Supplementary Note: Stepwise mutation of a three-helix minibinder against a cyclophilin-like domain

The most distinctive residue of this binding site is a tryptophan on a loop of the target, a broad aromatic surface that several binder side chains share. The target is a cyclophilin-like domain-containing protein from Enterobacterales, and the binder is a helical minibinder of 94 residues. Structures and binding outcomes alike are computed, the latter from a structure prediction model's scoring of the interface; nothing here is measured.

Target sequence: MKLKITINDNVLTATLNGSQASREFAGLLPLTLQLSDYAGEEKIGDLPARLSTADSPVGSAASKGDIMVFLPWGNLAIFYQAHGYVDGLIPLGRLDEPDALPLQPSSYPARFELAAAASLGSD
Starting binder sequence: SLEEELEEVRAEYEYLRRKIEEQDLPPEQAEYAREFLARAEEQLARLERQLARAEASGDPALSDDPEVRSMYERLQRGIDSLAREIEEAAERFQ

The predicted pose of the binder on its target:
């Protein structure tokens, strides 16, 4: 399942991993999140609903471009640096081109939408 | 403790903010400083809110819940990162 992520004039795509959590995340779309930098490693934004993770690992490490949710805070996280294993960090998918993520320190709005729902406007 | 560390980072931020505001910086430096201070304040406020939420979830010293430990580890990383940014900015603005 593919996403379109619009950040100002930049359009990115991502691929979800098909877990229950990732399908439930897709069910929240379209969604605009204010993404903020966290610890120089990730961009985070709060999700409006809790995701079910019964078919997900208890935690995960992160690689550049990974799209994840940190369950204890309920935030979406998009990593632009590698990070070691974290309990409660649940993979949802990854950016198709990790280097396309804007890395400016200031926060920015990011619009997430299903690529199928956006195909009329983006294809 | 993370509370004491975060209070110290806030104090360092407030000291740096006052030093910068007392200086007559050239326009480009002043703009950079204002943007840095606004972002650092936002990050401090988020960390303070997240620490309060973590403390409301239970006693971290007595918790065997891996997710509670993960919250504190992520808070520690965020606090350390921001402290380093503020320290570097302080050296920049002497």
């Amino acid at each position: 399942m593919k996403l379109k992520i619009t950040i100002n004039d930049n359009v990115l795509t991502a691929t979800l991993n098909g877990s229950q959590a990732s399908r439930e995340f897709a069910g929240l779309l379209p969604l605009t999140l204010q993404l903020s930098d966290y610890a120089g490693e990730e961009k985070i934004g709060d999700l409006p609903a809790r995701l079910s993770t019964a078919d997900s690992p208890v935690g995960s490490a992160a690689s550049k471009g990974d799209i994840m949710v940190f369950l204890p805070w309920g935030n979406l996280a998009i990593f632009y640096q590698a990070h070691g294993y974290v309990d409660g960090l649940i993979p949802l998918g990854r950016l198709d081109e990790p280097d396309a993520l804007p890395l400016q320190p200031s926060s920015y709005p990011a619009r997430f939408e299903l690529a199928a729902a956006a195909s009329l406007g983006s294809d | 403790s993370l509370e004491e560390e975060l209070e110290e980072v806030r104090a360092e931020y407030e000291y740096l903010r006052r030093k910068i505001e007392e200086q007559d910086l050239p326009p480009e430096q002043a703009e950079y400083a204002r943007e840095f201070l606004a972002r650092a304040e936002e990050q401090l406020a988020r960390l303070e809110r997240q620490l309060a939420r973590a403390e409301a979830s239970g006693d971290p010293a007595l918790s065997d819940d891996p997710e509670v430990r993960s919250m504190y580890e992520r808070l520690q990383r965020g606090i350390d990162s921001l402290a380093r940014e503020i320290e570097e900015a302080a050296e920049r603005f002497q």

The tryptophan is W73 of the target. In the starting model, Q50 on binder helix 2 and M71, R74 and L75 on helix 3 all pack against it. Nearby lie the target's F70 and P72, touched by helix 3, and Y38, which L47 of the binder covers. An acidic patch, E41 and E42 of the target, pairs with binder R77 and R74 respectively. At the edges, binder R46 packs on target I44, R39 on P105, P66 on D87 and S81 on A39, while the side chain of S70 hydrogen-bonds to the backbone of D87. Each variant below is built on the parent, meaning the best design so far, and its mutations are carried forward only if it replaces that parent.

1. The first variant carries R53F, on binder helix 2. In the parent, R53 makes only marginal contact with P72 and W73 of the target. Predicted affinity increases, and the variant becomes the new parent. F53 now packs against W73, and binder R77 additionally reaches A39 and forms a salt bridge with E42. An aromatic side chain probably suits the tryptophan better than a charged one that hardly engages it.

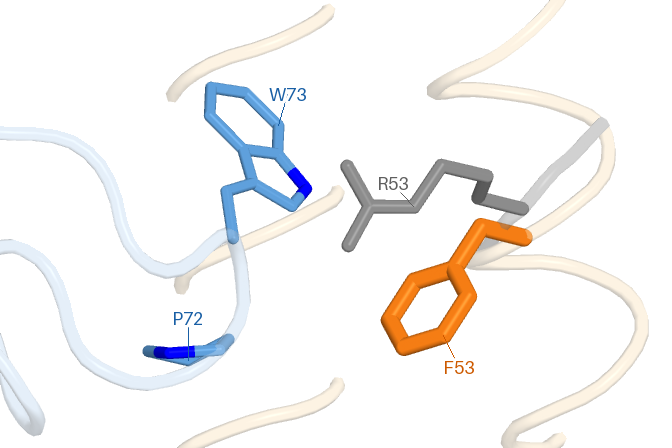
Close-up of R53F, with the old side chain in gray, the new one in orange and target residues P72 and W73 in blue. These views use one predicted model apiece and draw its polar contacts as dashes; the text goes by what most predictions agree on, which may be fewer bonds.

2. S81L lengthens a small side chain near the end of binder helix 3, where S81 sits against A39 of the target. With leucine in place, predicted affinity decreases, and the parent is retained. L81 still packs on A39, so the contacts do not account for the loss; the extra bulk may simply fit less well beside so small a residue.

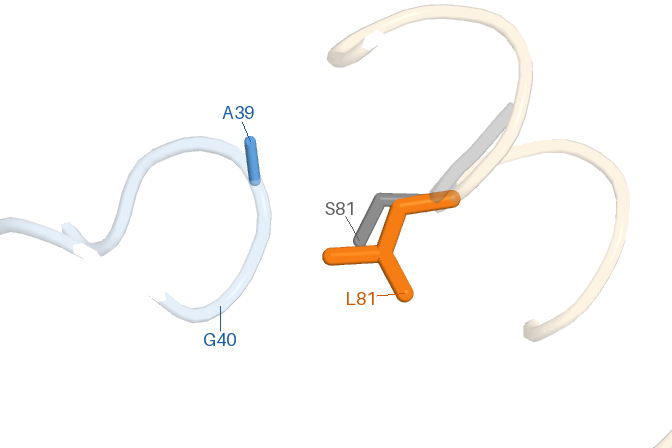
Close-up of S81L beside target residues A39 and G40.

3. In the next variant, G78L places a large side chain on helix 3 at a glycine that lies close to Y38 and A39 of the target but scarcely contacts them. The parent stands, because predicted affinity decreases sharply. L78 finds no stable partner and the binder shifts in its modelled pose. R39 loses P105, L47 loses Y38 and F53 loses W73. The likely reason is size: the helix seems to run too near the target here to admit a bulky residue.

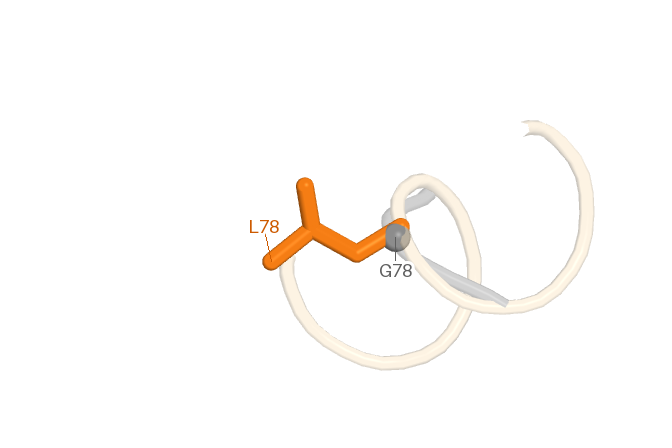
Close-up of G78L, with the old binder laid onto the new pose and no target residue near enough to be drawn.

4. Two mutations are combined here, L47G on helix 2 and R74L on helix 3. L47 packs on target Y38. R74 packs on F70 and W73, forms a salt bridge with E42, and hydrogen-bonds to Y38 through its backbone. Predicted affinity falls steeply, leaving the parent in place. G47 has no lasting contact. L74 keeps the backbone bond and its packing and adds V86, but the salt bridge is gone, and R77 also loses A39 and its salt bridge with E42. Lost nonpolar cover and lost charge pairing could both contribute; the pair cannot be separated.

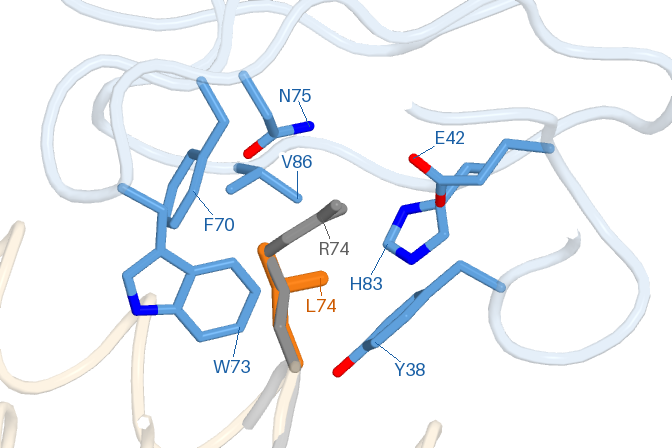
Close-up of R74L with target residues Y38, E42, F70, W73, N75, H83 and V86.

5. R77N shortens a heavily engaged arginine on helix 3. R77 packs on Y38, A39, E41 and H83 of the target, forms salt bridges with E41 and E42, and hydrogen-bonds to H83. Predicted affinity is essentially unchanged, so the mutation is not adopted. N77 only grazes A39, E41 and H83, while binder S70 gains packing on D87. The contacts do not explain why losing both salt bridges costs so little; perhaps their exposed charges contribute less than their number suggests.

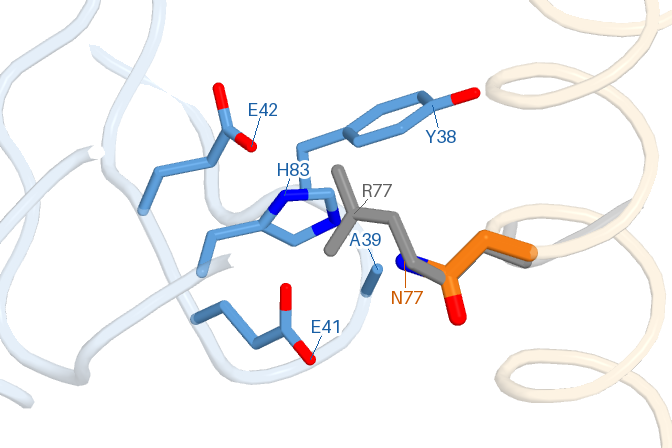
Close-up of R77N with target residues Y38, A39, E41, E42 and H83.

6. This variant introduces acids at two binder positions, R46D and L75E. R46 packs on target I44 and pairs with the target's own D46, while L75 packs on W73. A large decrease in predicted affinity follows, and the parent is kept. The model no longer places the binder with any confidence, so no new contacts can be read. Plausibly, an acid at position 46 is repelled by the target's D46 and an acid at 75 is a poor match for the tryptophan, but the two effects are not resolved.

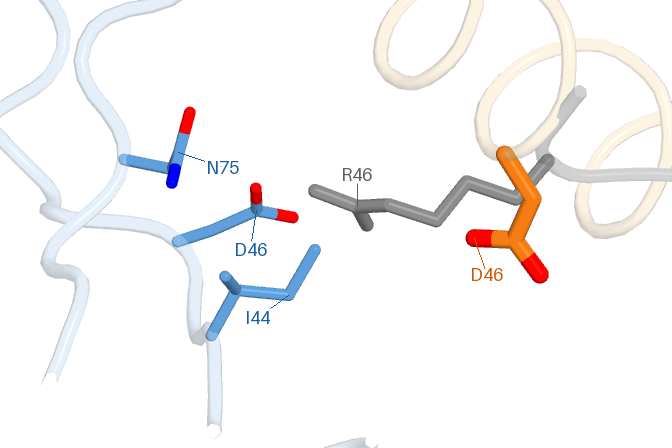
Close-up of R46D with target residues I44, D46 and N75.

7. R77K retains the positive charge at position 77, where the arginine packs on target Y38, A39, E41 and H83, pairs with E41 and E42, and hydrogen-bonds to H83. Predicted affinity holds level with the parent, which remains in use. K77 packs on E41 and H83 and keeps the salt bridge with E41, but not the one with E42. Like asparagine, lysine appears to be tolerated here despite making fewer contacts.

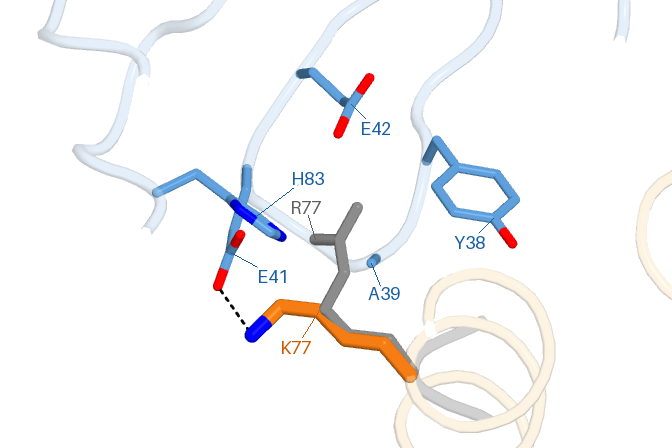
Close-up of R77K with target residues Y38, A39, E41, E42 and H83.

8. F53M and E67Q are made together. In the parent, F53 packs on W73 of the target and E67, on helix 3, packs on P72. No meaningful change in predicted affinity results, and neither mutation is carried forward. M53 loses its hold on the target, whereas Q67 touches P72, D87 and G88. Elsewhere, R74 gains Y38 and M71 loses F70. A loss at 53 may be offset by a gain at 67, although the pairing prevents a firm assignment.

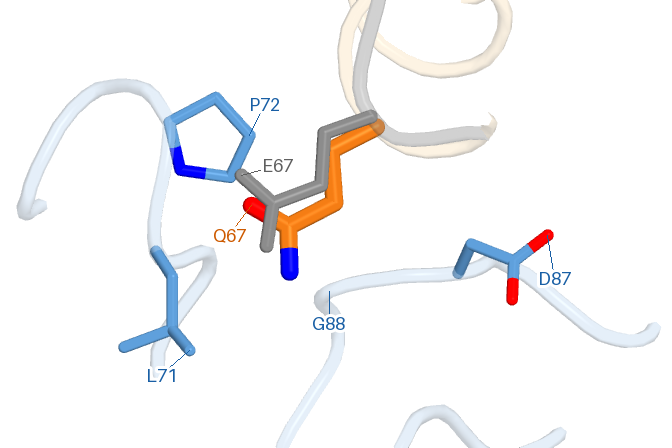
Close-up of E67Q with target residues L71, P72, D87 and G88.

9. E3R, on helix 1, is combined with R74N. E3 has no steady contact with the target. R74 packs on F70 and W73, forms the salt bridge with E42, and makes the backbone hydrogen bond to Y38. The variant shows an increase in predicted affinity and becomes the parent. R3 is still without a target contact. N74 keeps the backbone bond, adds hydrogen bonds to Y38 and W73, and packs on Y38, F70 and W73, though M71 loses F70 and R77 its hydrogen bond to H83. A compact polar side chain may suit this aromatic surface, but E3R is not tested separately.

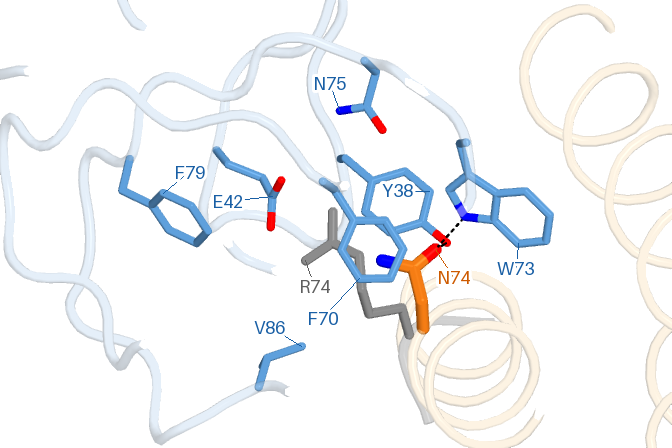
Close-up of R74N with target residues Y38, E42, F70, W73, N75, F79 and V86.

10. Two aromatic residues enter helix 3 through M71F and R77Y. M71 packs on P72 and W73 of the target; R77 packs on Y38, A39 and H83 and pairs with E41 and E42. Here predicted affinity decreases greatly, and the parent is unchanged. The model gives no dependable placement, hence no new contacts. Two rigid rings may crowd the helix against the target, but which mutation does the damage is not shown.

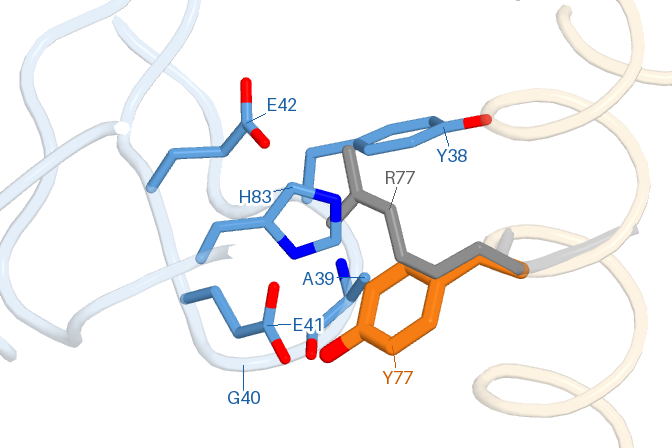
Close-up of R77Y, laid onto the earlier design's pose, with target residues Y38, A39, G40, E41, E42 and H83.

11. Q43M exchanges a polar side chain for a nonpolar one on helix 2, where Q43 hydrogen-bonds to the backbone of target D37. The effect on predicted affinity is negligible, and the parent stays. M43 packs on Y38 instead. One favorable contact seems to replace another, polar for nonpolar, with little net difference.

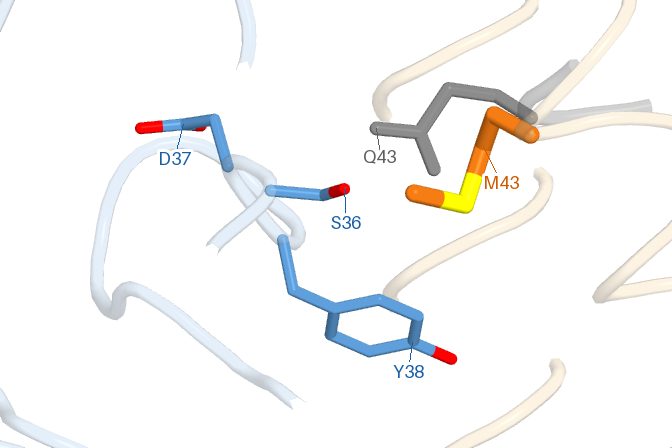
Close-up of Q43M with target residues S36, D37 and Y38.

12. L47Y and Q50E alter neighboring contacts on helix 2: L47 packs on Y38 of the target and Q50 on W73. Predicted affinity drops markedly, so the parent is retained. Both new residues still touch the same partners, yet the surroundings change. R46 moves from I44 to W73, F53 loses W73, and N74 loses its hydrogen bond to W73. Added bulk at 47 and added negative charge at 50 are both plausible causes, and they remain entangled.

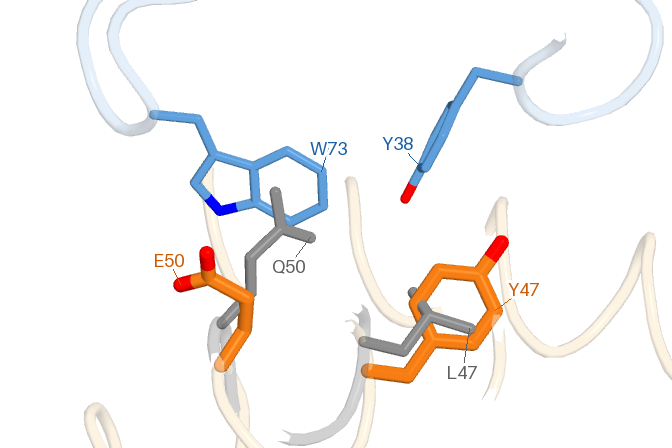
Close-up of Q50E and L47Y with target residues Y38 and W73.

13. G78M returns to the helix 3 glycine, which in the current parent barely meets Y38 of the target. The outcome is a severe decrease in predicted affinity, and the parent persists. No reliable pose is obtained, so M78 has no contacts to report. As with leucine at this position, the probable obstacle is the size of the side chain.

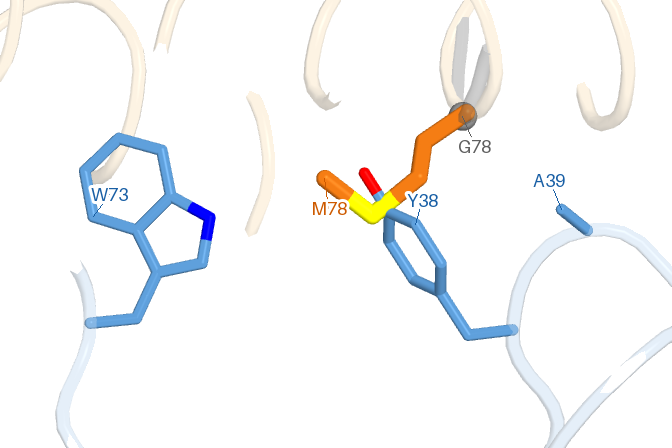
Close-up of G78M, laid onto the earlier design's pose, with target residues Y38, A39 and W73.

14. Q50A trims the helix 2 glutamine that packs on W73 of the target. This single mutation makes predicted affinity decrease strongly, and the parent is not replaced. The binder can no longer be placed confidently. Alanine is small and nonpolar, so it probably leaves part of the tryptophan uncovered and removes the polar group next to it.

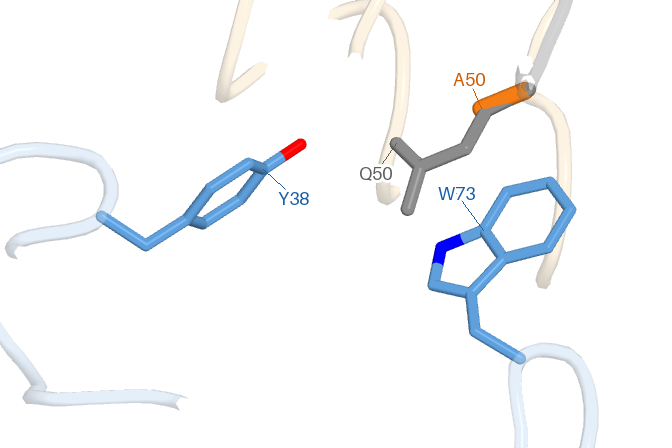
Close-up of Q50A, laid onto the earlier design's pose, with target residues Y38 and W73.

15. F53W is paired with R77V. F53 packs on W73 of the target, while R77 packs on Y38, A39 and H83 and forms salt bridges with E41 and E42. Predicted affinity decreases by a wide margin, and the parent continues. No trustworthy pose emerges. The larger ring at 53 may not fit, and valine at 77 brings neither charge nor polarity to an acidic patch; the variant does not say which matters more.

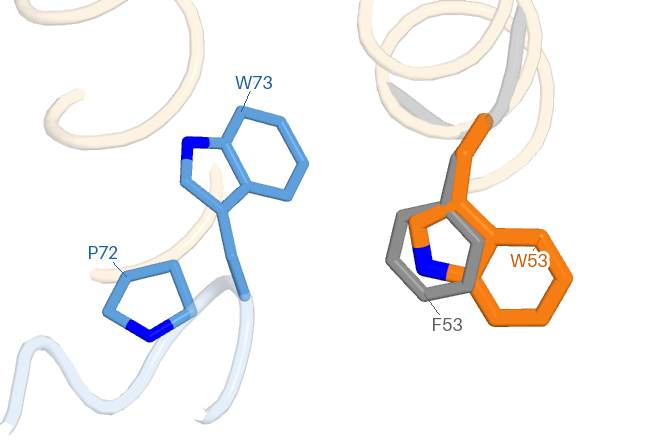
Close-up of F53W, laid onto the earlier design's pose, with target residues P72 and W73.

16. E67L replaces an acid on helix 3 that packs on P72 of the target. Predicted affinity increases, and the mutation passes into a new parent. L67 packs on the same proline. A nonpolar side chain is likely the better match for a nonpolar partner, with no charge left to be buried against it.

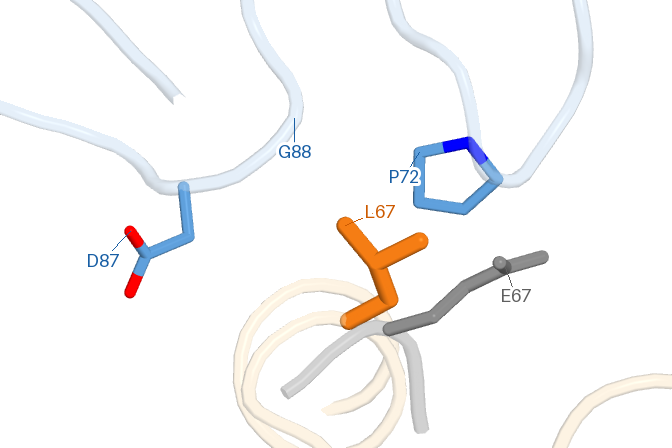
Close-up of E67L with target residues P72, D87 and G88.

17. R46Q keeps a polar side chain on helix 2 but removes its charge. R46 packs on I44 and forms a salt bridge with the target's D46. The parent is preferred, as predicted affinity decreases. Q46 makes only slight contact with I44, and the salt bridge is absent. Losing the positive charge opposite an acid is the simplest explanation.

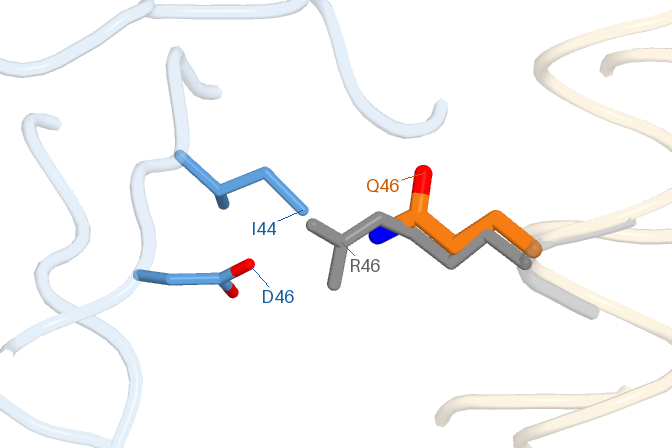
Close-up of R46Q with target residues I44 and D46.

18. R77Y now appears by itself. R77 packs on A39 and H83 of the target, pairs with E41 and E42, and hydrogen-bonds to H83. Predicted affinity decreases, and the parent is kept. Y77 packs on A39, E41 and H83 and hydrogen-bonds to E41, while N74 loses its packing on W73. Missing charge is not a sufficient reason, since asparagine at 77 was nearly neutral in an earlier parent; the bulk of the aromatic ring may be what disturbs the interface.

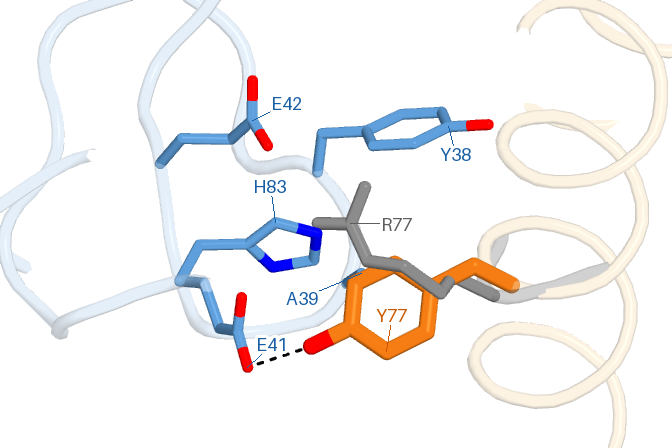
Close-up of R77Y with target residues Y38, A39, E41, E42 and H83.

The best design overall is therefore the parent established by E67L, which also carries R53F, E3R and R74N. Its predicted affinity is far higher than that of the starting design, and its interface is modelled with confidence. Whether it binds in reality is unknown.

Best binder sequence: SLREELEEVRAEYEYLRRKIEEQDLPPEQAEYAREFLARAEEQLARLERQLAFAEASGDPALSDDPLVRSMYENLQRGIDSLAREIEEAAERFQ

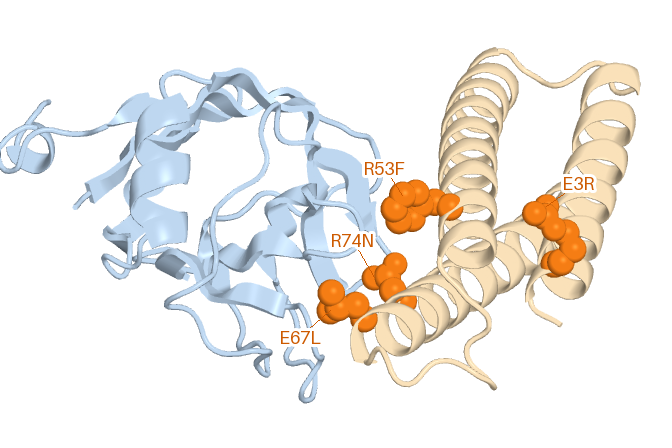
The whole final complex, with the target in pale blue, the binder in pale orange and the side chains that differ from the start as orange spheres.

What this target wants, as far as the predictions go, is a binder that covers W73 closely and keeps its bulk away from the tight spots. Glutamine at binder position 50 is the clearest requirement: alanine alone is very costly, and glutamate fails in company with L47Y. Phenylalanine at 53 is favored over arginine, while methionine and tryptophan were tried only alongside other mutations. At 74, asparagine serves the surface formed by Y38, F70 and W73, with the reservation that it arrived together with E3R.

Around this center, the predictions favor a nonpolar side chain at 67 against P72, and leucine is the best tried. Leucine at 47 against Y38 and at 75 against W73 also looks worth keeping, although every change at these positions came with a second one. A positive charge at 46 suits the target's D46. Position 77 is more forgiving: arginine, lysine and asparagine score much alike, but tyrosine is worse. Position 43 accepts glutamine or methionine.

The main thing to avoid is bulk where helix 3 runs close to the target. Glycine at 78 should stay, since both leucine and methionine are strongly disfavored, and serine at 81 is preferred to leucine. Acidic side chains facing W73 or the target's D46 are also best avoided, though the evidence there comes only from paired mutations.